# Design review: a helical minibinder against an HPF/RaiA family protein

## The starting design and its footprint

The starting design was a 68-residue minibinder that laid two helices across the strands and loops of an HPF/RaiA family ribosome-associated protein from Ottowia beijingensis. All structures and changes in binding described here were computed, not measured.

Target sequence, possibly a single domain: MQVFIQTDLHIALTEKQRERFEQDLAKAVGHFDARLTRIEAHLSDVNSARGGDNDKRCLLEARPSGRQPLAVDHQAPTLELAIAGASSKLVSAMESTFGRLASARGADGGLPPVD

Starting binder: SRRERLERERRRAYAAYERARRIYKRYRRLVRQSRPPSERLKRAYDRSFERYVDATRRWREVEEELQQ

Modelled complex:
Amino acid sequence: MQVFIQTDLHIALTEKQRERFEQDLAKAVGHFDARLTRIEAHLSDVNSARGGDNDKRCLLEARPSGRQPLAVDHQAPTLELAIAGASSKLVSAMESTFGRLASARGADGGLPPVD
Amino acid sequence: SRRERLERERRRAYAAYERARRIYKRYRRLVRQSRPPSERLKRAYDRSFERYVDATRRWREVEEELQQ
């Protein structure tokens, strides 16, 4: 599984931050590693107005093999918290999706096809 | 019925999500190819990202509603 991090034009990551965030994402979804081809994280600062409450956003898109992408987002005061919250949401979405498939074994899964 | 309405909404929301995703990826590519990107291109990229996130949220809301 590959992990990609993209930022908007208002966020600059150090090399250490990028490596740490990549590791955090890989760990969070490691349980599903065999079912995913890649994870893309899109980090942004959603408060474009000066002086407003500062919100970071993480949009996560997971691409299961041969299935529709799963995508979630989370806002938080820091990038670390936004990533953690989005990771938790993604895990929950994948558990619901793949848990349903396990319960429906023999029915070959219920996810709509991807392309 | 309620389920039929939600299934139509899911199809529309998924199509909107896919369209927003394609537009965002196009602007992301244009920004990466620029040396440097113009301010106009930067704003278009930012707008496409916000639209992609909004469409993603809408689609996930409909999916969650269908599970109830």

On the binder's first helix, Tyr17 and Arg21 met target Glu61, Tyr24 lay on target His42, and Arg28 paired with target Glu40. On its second, Phe49, Tyr52, Val53 and Thr56 covered the target's strands from His42 across Leu59 to Ala71, while binder Arg57 paired with target Asp73. The best design at each point served as the baseline for the next variant.

## The strand face and its charged borders

Replacing lysine 25 with alanine left predicted binding about unchanged relative to the starting design. This first-helix lysine had sat near the like charge of target Arg38, whereas alanine made no steady contact. Any repulsion relieved was apparently minor, and lysine stayed.

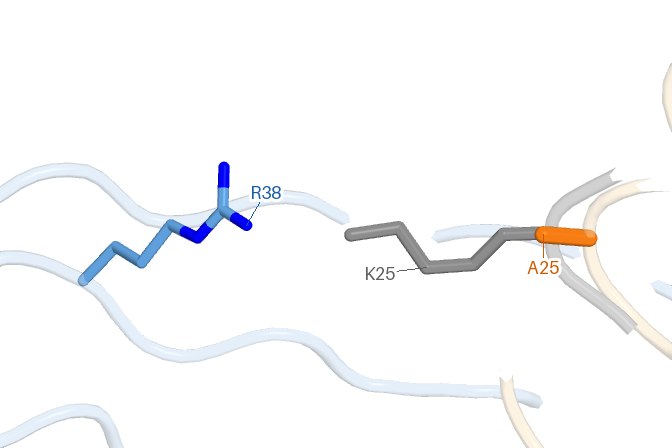
Lysine 25 to alanine near target Arg38, with the old side chain gray, the new one orange and target residues blue. Only one of the repeated predictions is pictured each time, with dashes for its possible hydrogen bonds; the text goes by what most predictions agree on, which may be fewer bonds.

Tyrosine 52 to phenylalanine was a large predicted improvement. Tyrosine had packed on target Leu59 and hydrogen-bonded to Glu61; phenylalanine packed against both and against His42. Elsewhere, binder Tyr14 gained contact with target Pro69, and binder Thr56 with target Val72. A hydroxyl costs energy to pull out of water, and the ring may have seated better without it. This variant became the baseline.

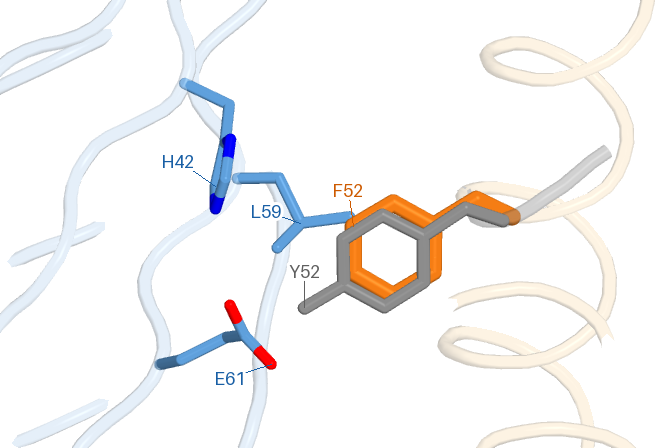
Tyrosine 52 to phenylalanine among target His42, Leu59 and Glu61.

With glutamate 63 changed to glutamine, the binder was predicted to grip less well. Neither side chain made steady contact from this second-helix position, so the contacts did not explain the loss. Glutamate was retained.

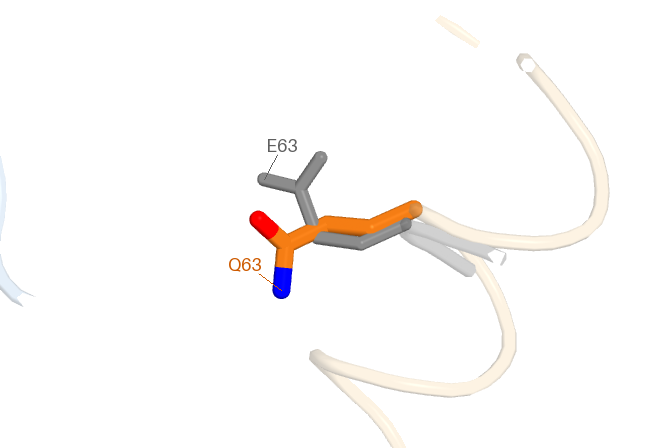
Glutamate 63 to glutamine, with no target residue close enough to draw.

For arginine 21 to histidine, the result was much poorer predicted binding, and the variant could not be placed reliably on the target. Arginine had formed salt bridges with target Glu40 and Glu61, despite nearby target Arg38 and Arg63. Histidine, shorter and mostly neutral, probably could not bridge the two carboxylates. It was dropped.

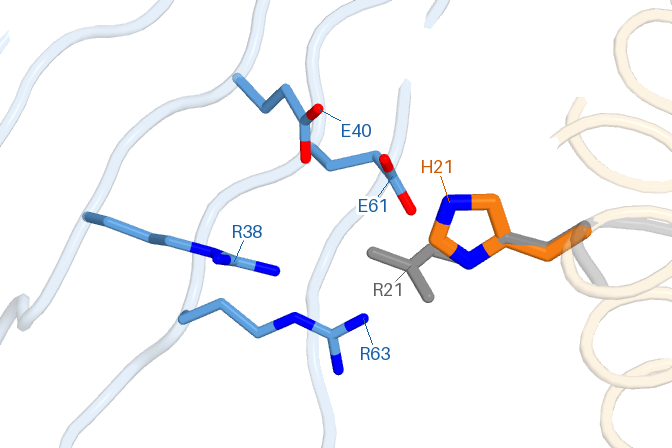
Arginine 21 to histidine, laid onto the earlier pose beside target Arg38, Glu40, Glu61 and Arg63.

Changing phenylalanine 52 to leucine weakened binding in the model. Leucine kept the contact with target Leu59 but lost His42 and Glu61. The site seemed to need the breadth of a ring as well as nonpolar character, and phenylalanine remained.

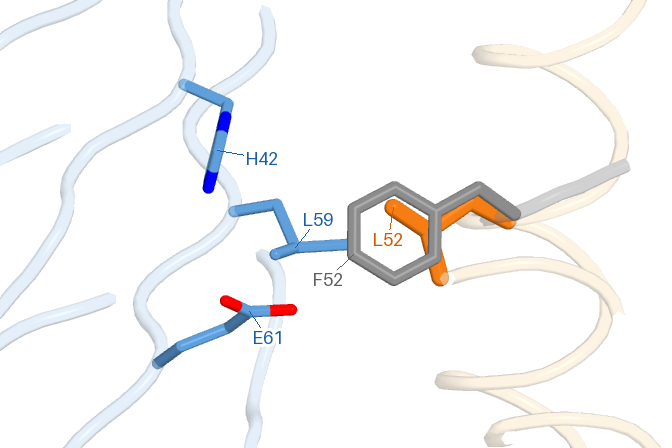
Phenylalanine 52 to leucine beside target His42, Leu59 and Glu61.

Aspartate 46 to threonine, together with phenylalanine 52 to tyrosine, greatly weakened predicted binding relative to the baseline. Threonine lost the aspartate's glancing contact with target His10. Tyrosine again traded packing on target His42 and Glu61 for a hydrogen bond to Glu61, and binder Val31 left target Leu9. This fitted the earlier preference for phenylalanine, although threonine's share was unknown. Neither was kept.

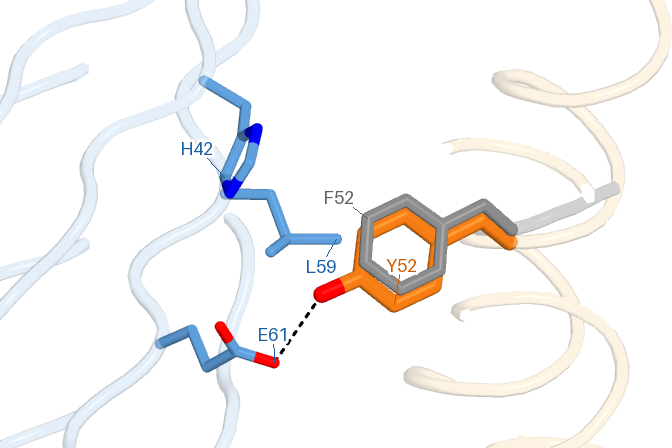
Phenylalanine 52 to tyrosine with target His42, Leu59 and Glu61.

## The strand from Ala71 to Gln75

Arginine 57 to tyrosine was a major setback in the prediction, leaving no dependable bound arrangement. The binder's arginine had formed a salt bridge with target Asp73 and a hydrogen bond with Gln75, though it lay near the target's own Arg57. A neutral ring could not supply that charge pairing, which likely outweighed the repulsion. Arginine stayed.

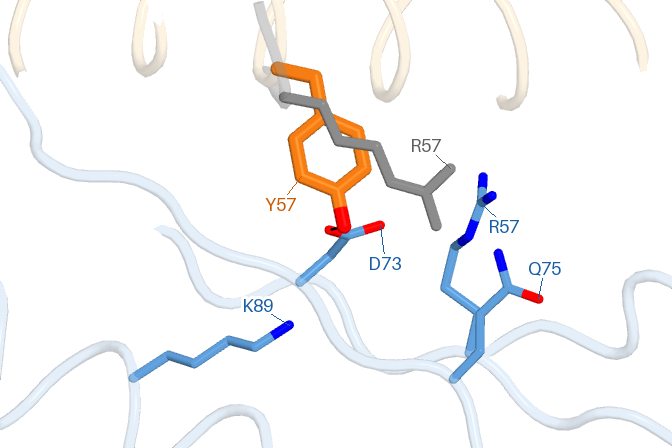
Binder arginine 57 to tyrosine near target Arg57, Asp73, Gln75 and Lys89.

With threonine 56 replaced by valine, the modelled grip improved. Both residues packed on target Leu59, Ala71 and Val72. Valine has nearly the same shape, with a methyl in place of the hydroxyl, so it plausibly matched this nonpolar patch better. Binder Lys25 also no longer sat close to target Arg38. Valine joined the baseline.

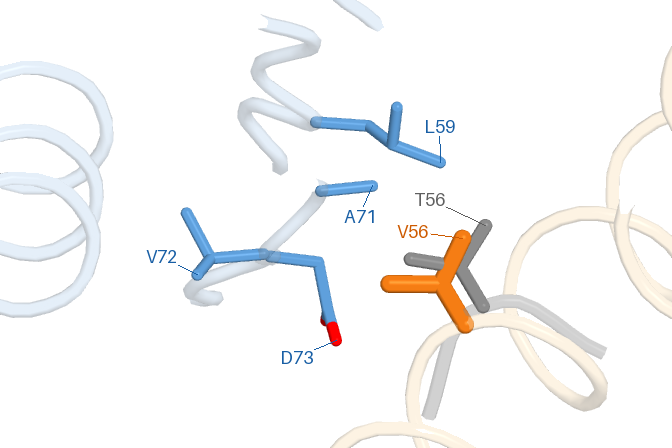
Threonine 56 to valine against target Leu59, Ala71, Val72 and Asp73.

## The polar patch from Gln6 to Glu61

The outcome of tyrosine 17 to isoleucine with arginine 32 to aspartate was far poorer predicted binding. Tyrosine had hydrogen-bonded to target Glu61 and packed on Pro69 and Ala71, while arginine had hydrogen-bonded to target Gln6. Neither replacement held a steady contact. Binder Arg28 also gave up target Gln6 and Glu40 for the backbone of Thr7. Either replacement could have driven the loss, and both were discarded.

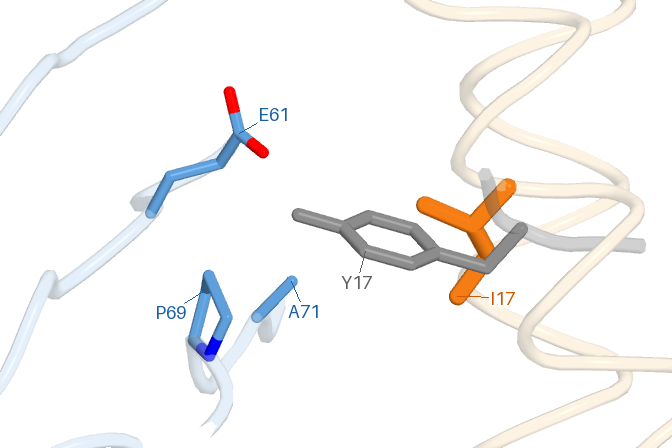
Tyrosine 17 to isoleucine near target Glu61, Pro69 and Ala71.

Changing arginine 28 to lysine and glutamate 50 to methionine weakened the computed binding. Lysine packed on and hydrogen-bonded to target Gln6 but lost the salt bridge to Glu40, which binder Lys25 took up. Methionine only grazed target Arg57, where glutamate had made a salt bridge, and binder Arg32 lost its bond to target Gln6. These effects could not be separated, and the baseline stood.

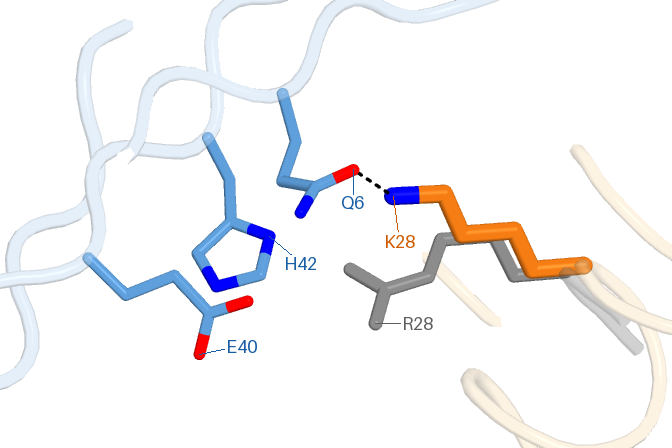
Arginine 28 to lysine beside target Gln6, Glu40 and His42.

Arginine 21 to phenylalanine, paired with tyrosine 45 to leucine, sharply weakened predicted binding relative to the baseline. The model found no convincing placement. The replacements removed the charge that bridged target Glu40 and Glu61 and the ring that packed on target Leu9. Either could have mattered, and neither was carried forward.

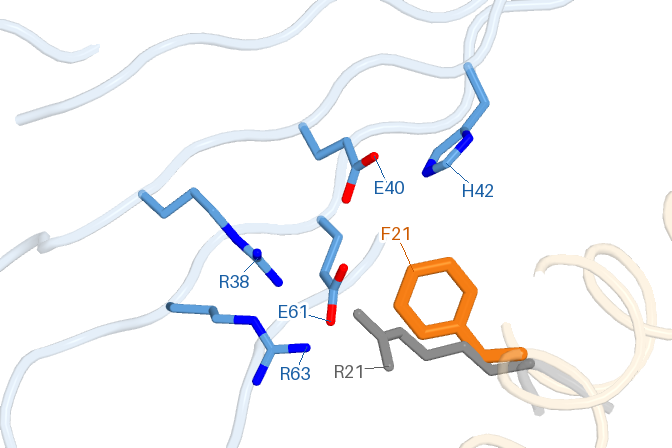
Arginine 21 to phenylalanine among target Arg38, Glu40, His42, Glu61 and Arg63.

Arginine 21 to methionine with glutamate 50 to serine was a severe predicted setback, again without a reliable pose. Methionine offered length but no charge for target Glu40 and Glu61, and serine could not form a salt bridge with target Arg57. All three replacements at binder position 21 thus pointed toward a need for positive charge, though only histidine was tested alone. The pair was dropped.

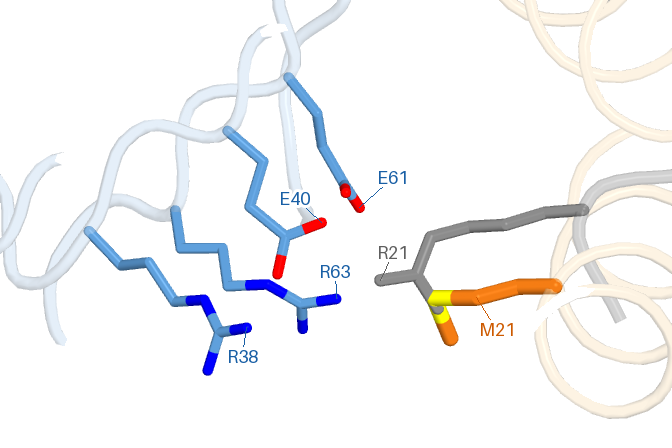
Arginine 21 to methionine near target Arg38, Glu40, Glu61 and Arg63.

## The flanking loops and helix

With tryptophan 59 changed to phenylalanine, the binder was expected to hold the target less well. This second-helix tryptophan had packed on target Ala71, while the smaller ring only brushed Pro69. A new hydrogen bond from binder Arg10 to target Gln68 apparently did not compensate, so tryptophan stayed.

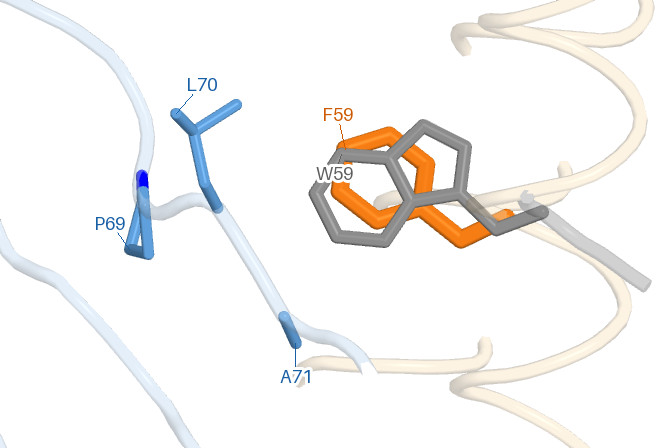
Tryptophan 59 to phenylalanine beside target Pro69, Leu70 and Ala71.

For tyrosine 14 to histidine, the verdict was poorer predicted binding. Tyrosine had covered both Gln68 and Pro69 in a target loop, but histidine reached only Gln68. Aromatic rings pack well on proline, and losing that contact was a plausible cause. Tyrosine was retained.

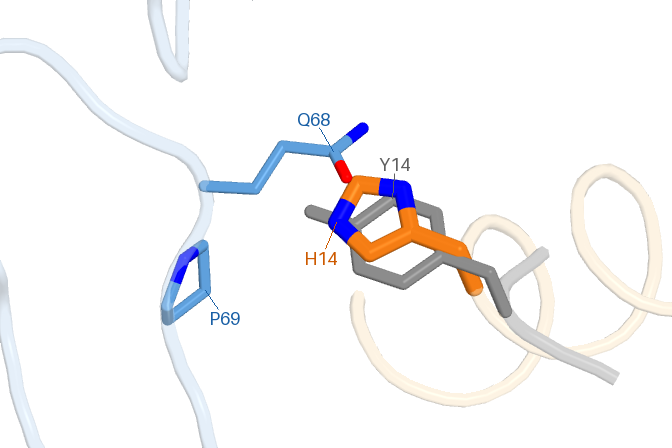
Tyrosine 14 to histidine at target Gln68 and Pro69.

Changing glutamate 18 to tryptophan and arginine 32 to phenylalanine strengthened predicted binding. Glutamate had made no steady contact, whereas tryptophan packed on target Pro69. Phenylalanine exchanged a hydrogen bond to target Gln6 for packing on Leu9. Binder Lys25 now engaged target Gln6 and Glu40, while binder Arg28 left Glu40 and bonded to the backbone of target Thr7. Covering nonpolar residues on both loops probably helped, but neither ring could be credited alone. Both entered the baseline.

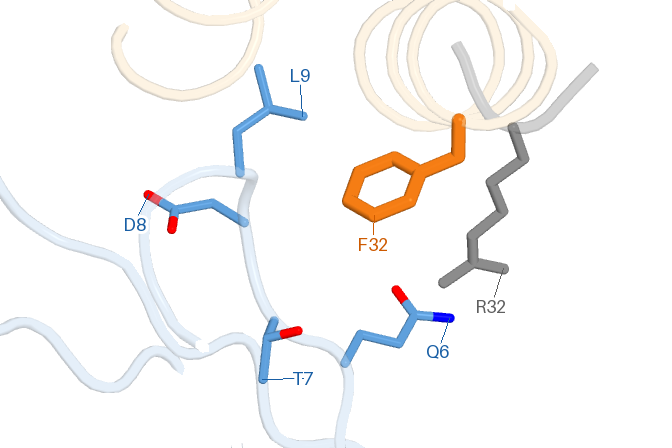
Arginine 32 to phenylalanine beside target Gln6, Thr7, Asp8 and Leu9.

Arginine 60 to histidine with glutamine 67 to asparagine left predicted binding far weaker than the baseline's. On the second helix, arginine had lightly touched target Leu70, Ala71, Val72 and Ala93; histidine grazed only Ala71 and Val72. Asparagine swapped a faint contact with target Ser96 for a hydrogen bond to Arg100. Such small shifts did not account for so large a loss. Both replacements were rejected.

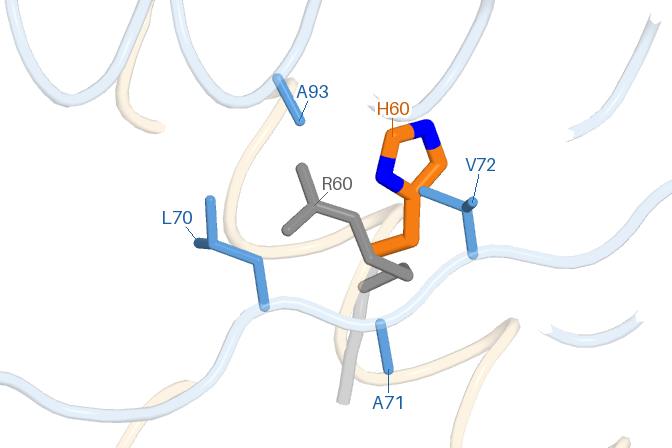
Arginine 60 to histidine near target Leu70, Ala71, Val72 and Ala93.

Tryptophan 59 to phenylalanine, repeated on the updated baseline, was again a predicted setback. Tryptophan here packed on target Pro69 and Ala71, while phenylalanine made no steady contact, although binder Tyr17 picked up Pro69. The larger ring seemed necessary to span the gap, and it was kept.

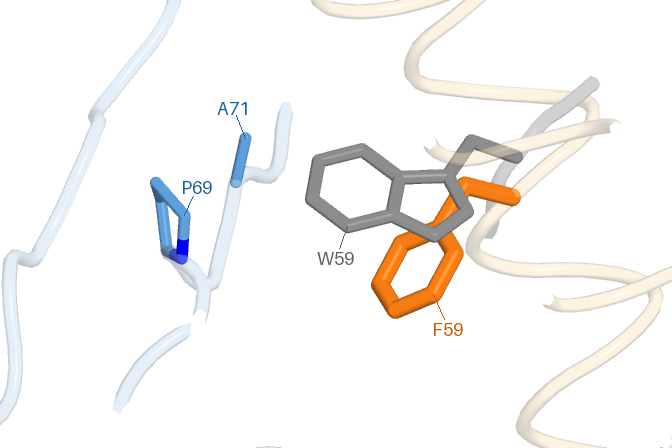
Tryptophan 59 to phenylalanine near target Pro69 and Ala71.

## The resulting interface

The best design carried four replacements: glutamate 18 to tryptophan, arginine 32 to phenylalanine, tyrosine 52 to phenylalanine and threonine 56 to valine. It was predicted to bind far better than the starting design, with a confidently modelled interface.

Final binder: SRRERLERERRRAYAAYWRARRIYKRYRRLVFQSRPPSERLKRAYDRSFERFVDAVRRWREVEEELQQ

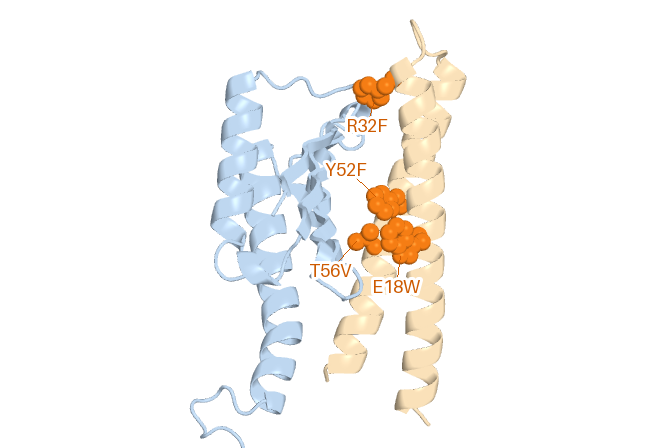
The final complex, with the target pale blue, the binder pale orange and side chains that differ from the start as orange spheres.

The predictions favored a nonpolar center, with binder Phe52 over target His42, Leu59 and Glu61, and binder Val56 over target Leu59, Ala71 and Val72. Around it they favored long, positively charged side chains: binder Arg21 between target Glu40 and Glu61, and binder Arg57 at target Asp73 and Gln75. At the edges they favored large rings, with binder Tyr14 and Trp59 around target Pro69 and, as a jointly tested pair, binder Trp18 on target Pro69 and binder Phe32 on target Leu9.

They argued against hydroxyls at binder positions 52 and 56, smaller side chains at 14, 52 and 59, and loss of charge at 21 or 57. Binder Glu63 also appeared worth keeping despite its lack of steady contact, as did Tyr17, Arg28, Glu50 and Arg60, on the weaker evidence of paired replacements.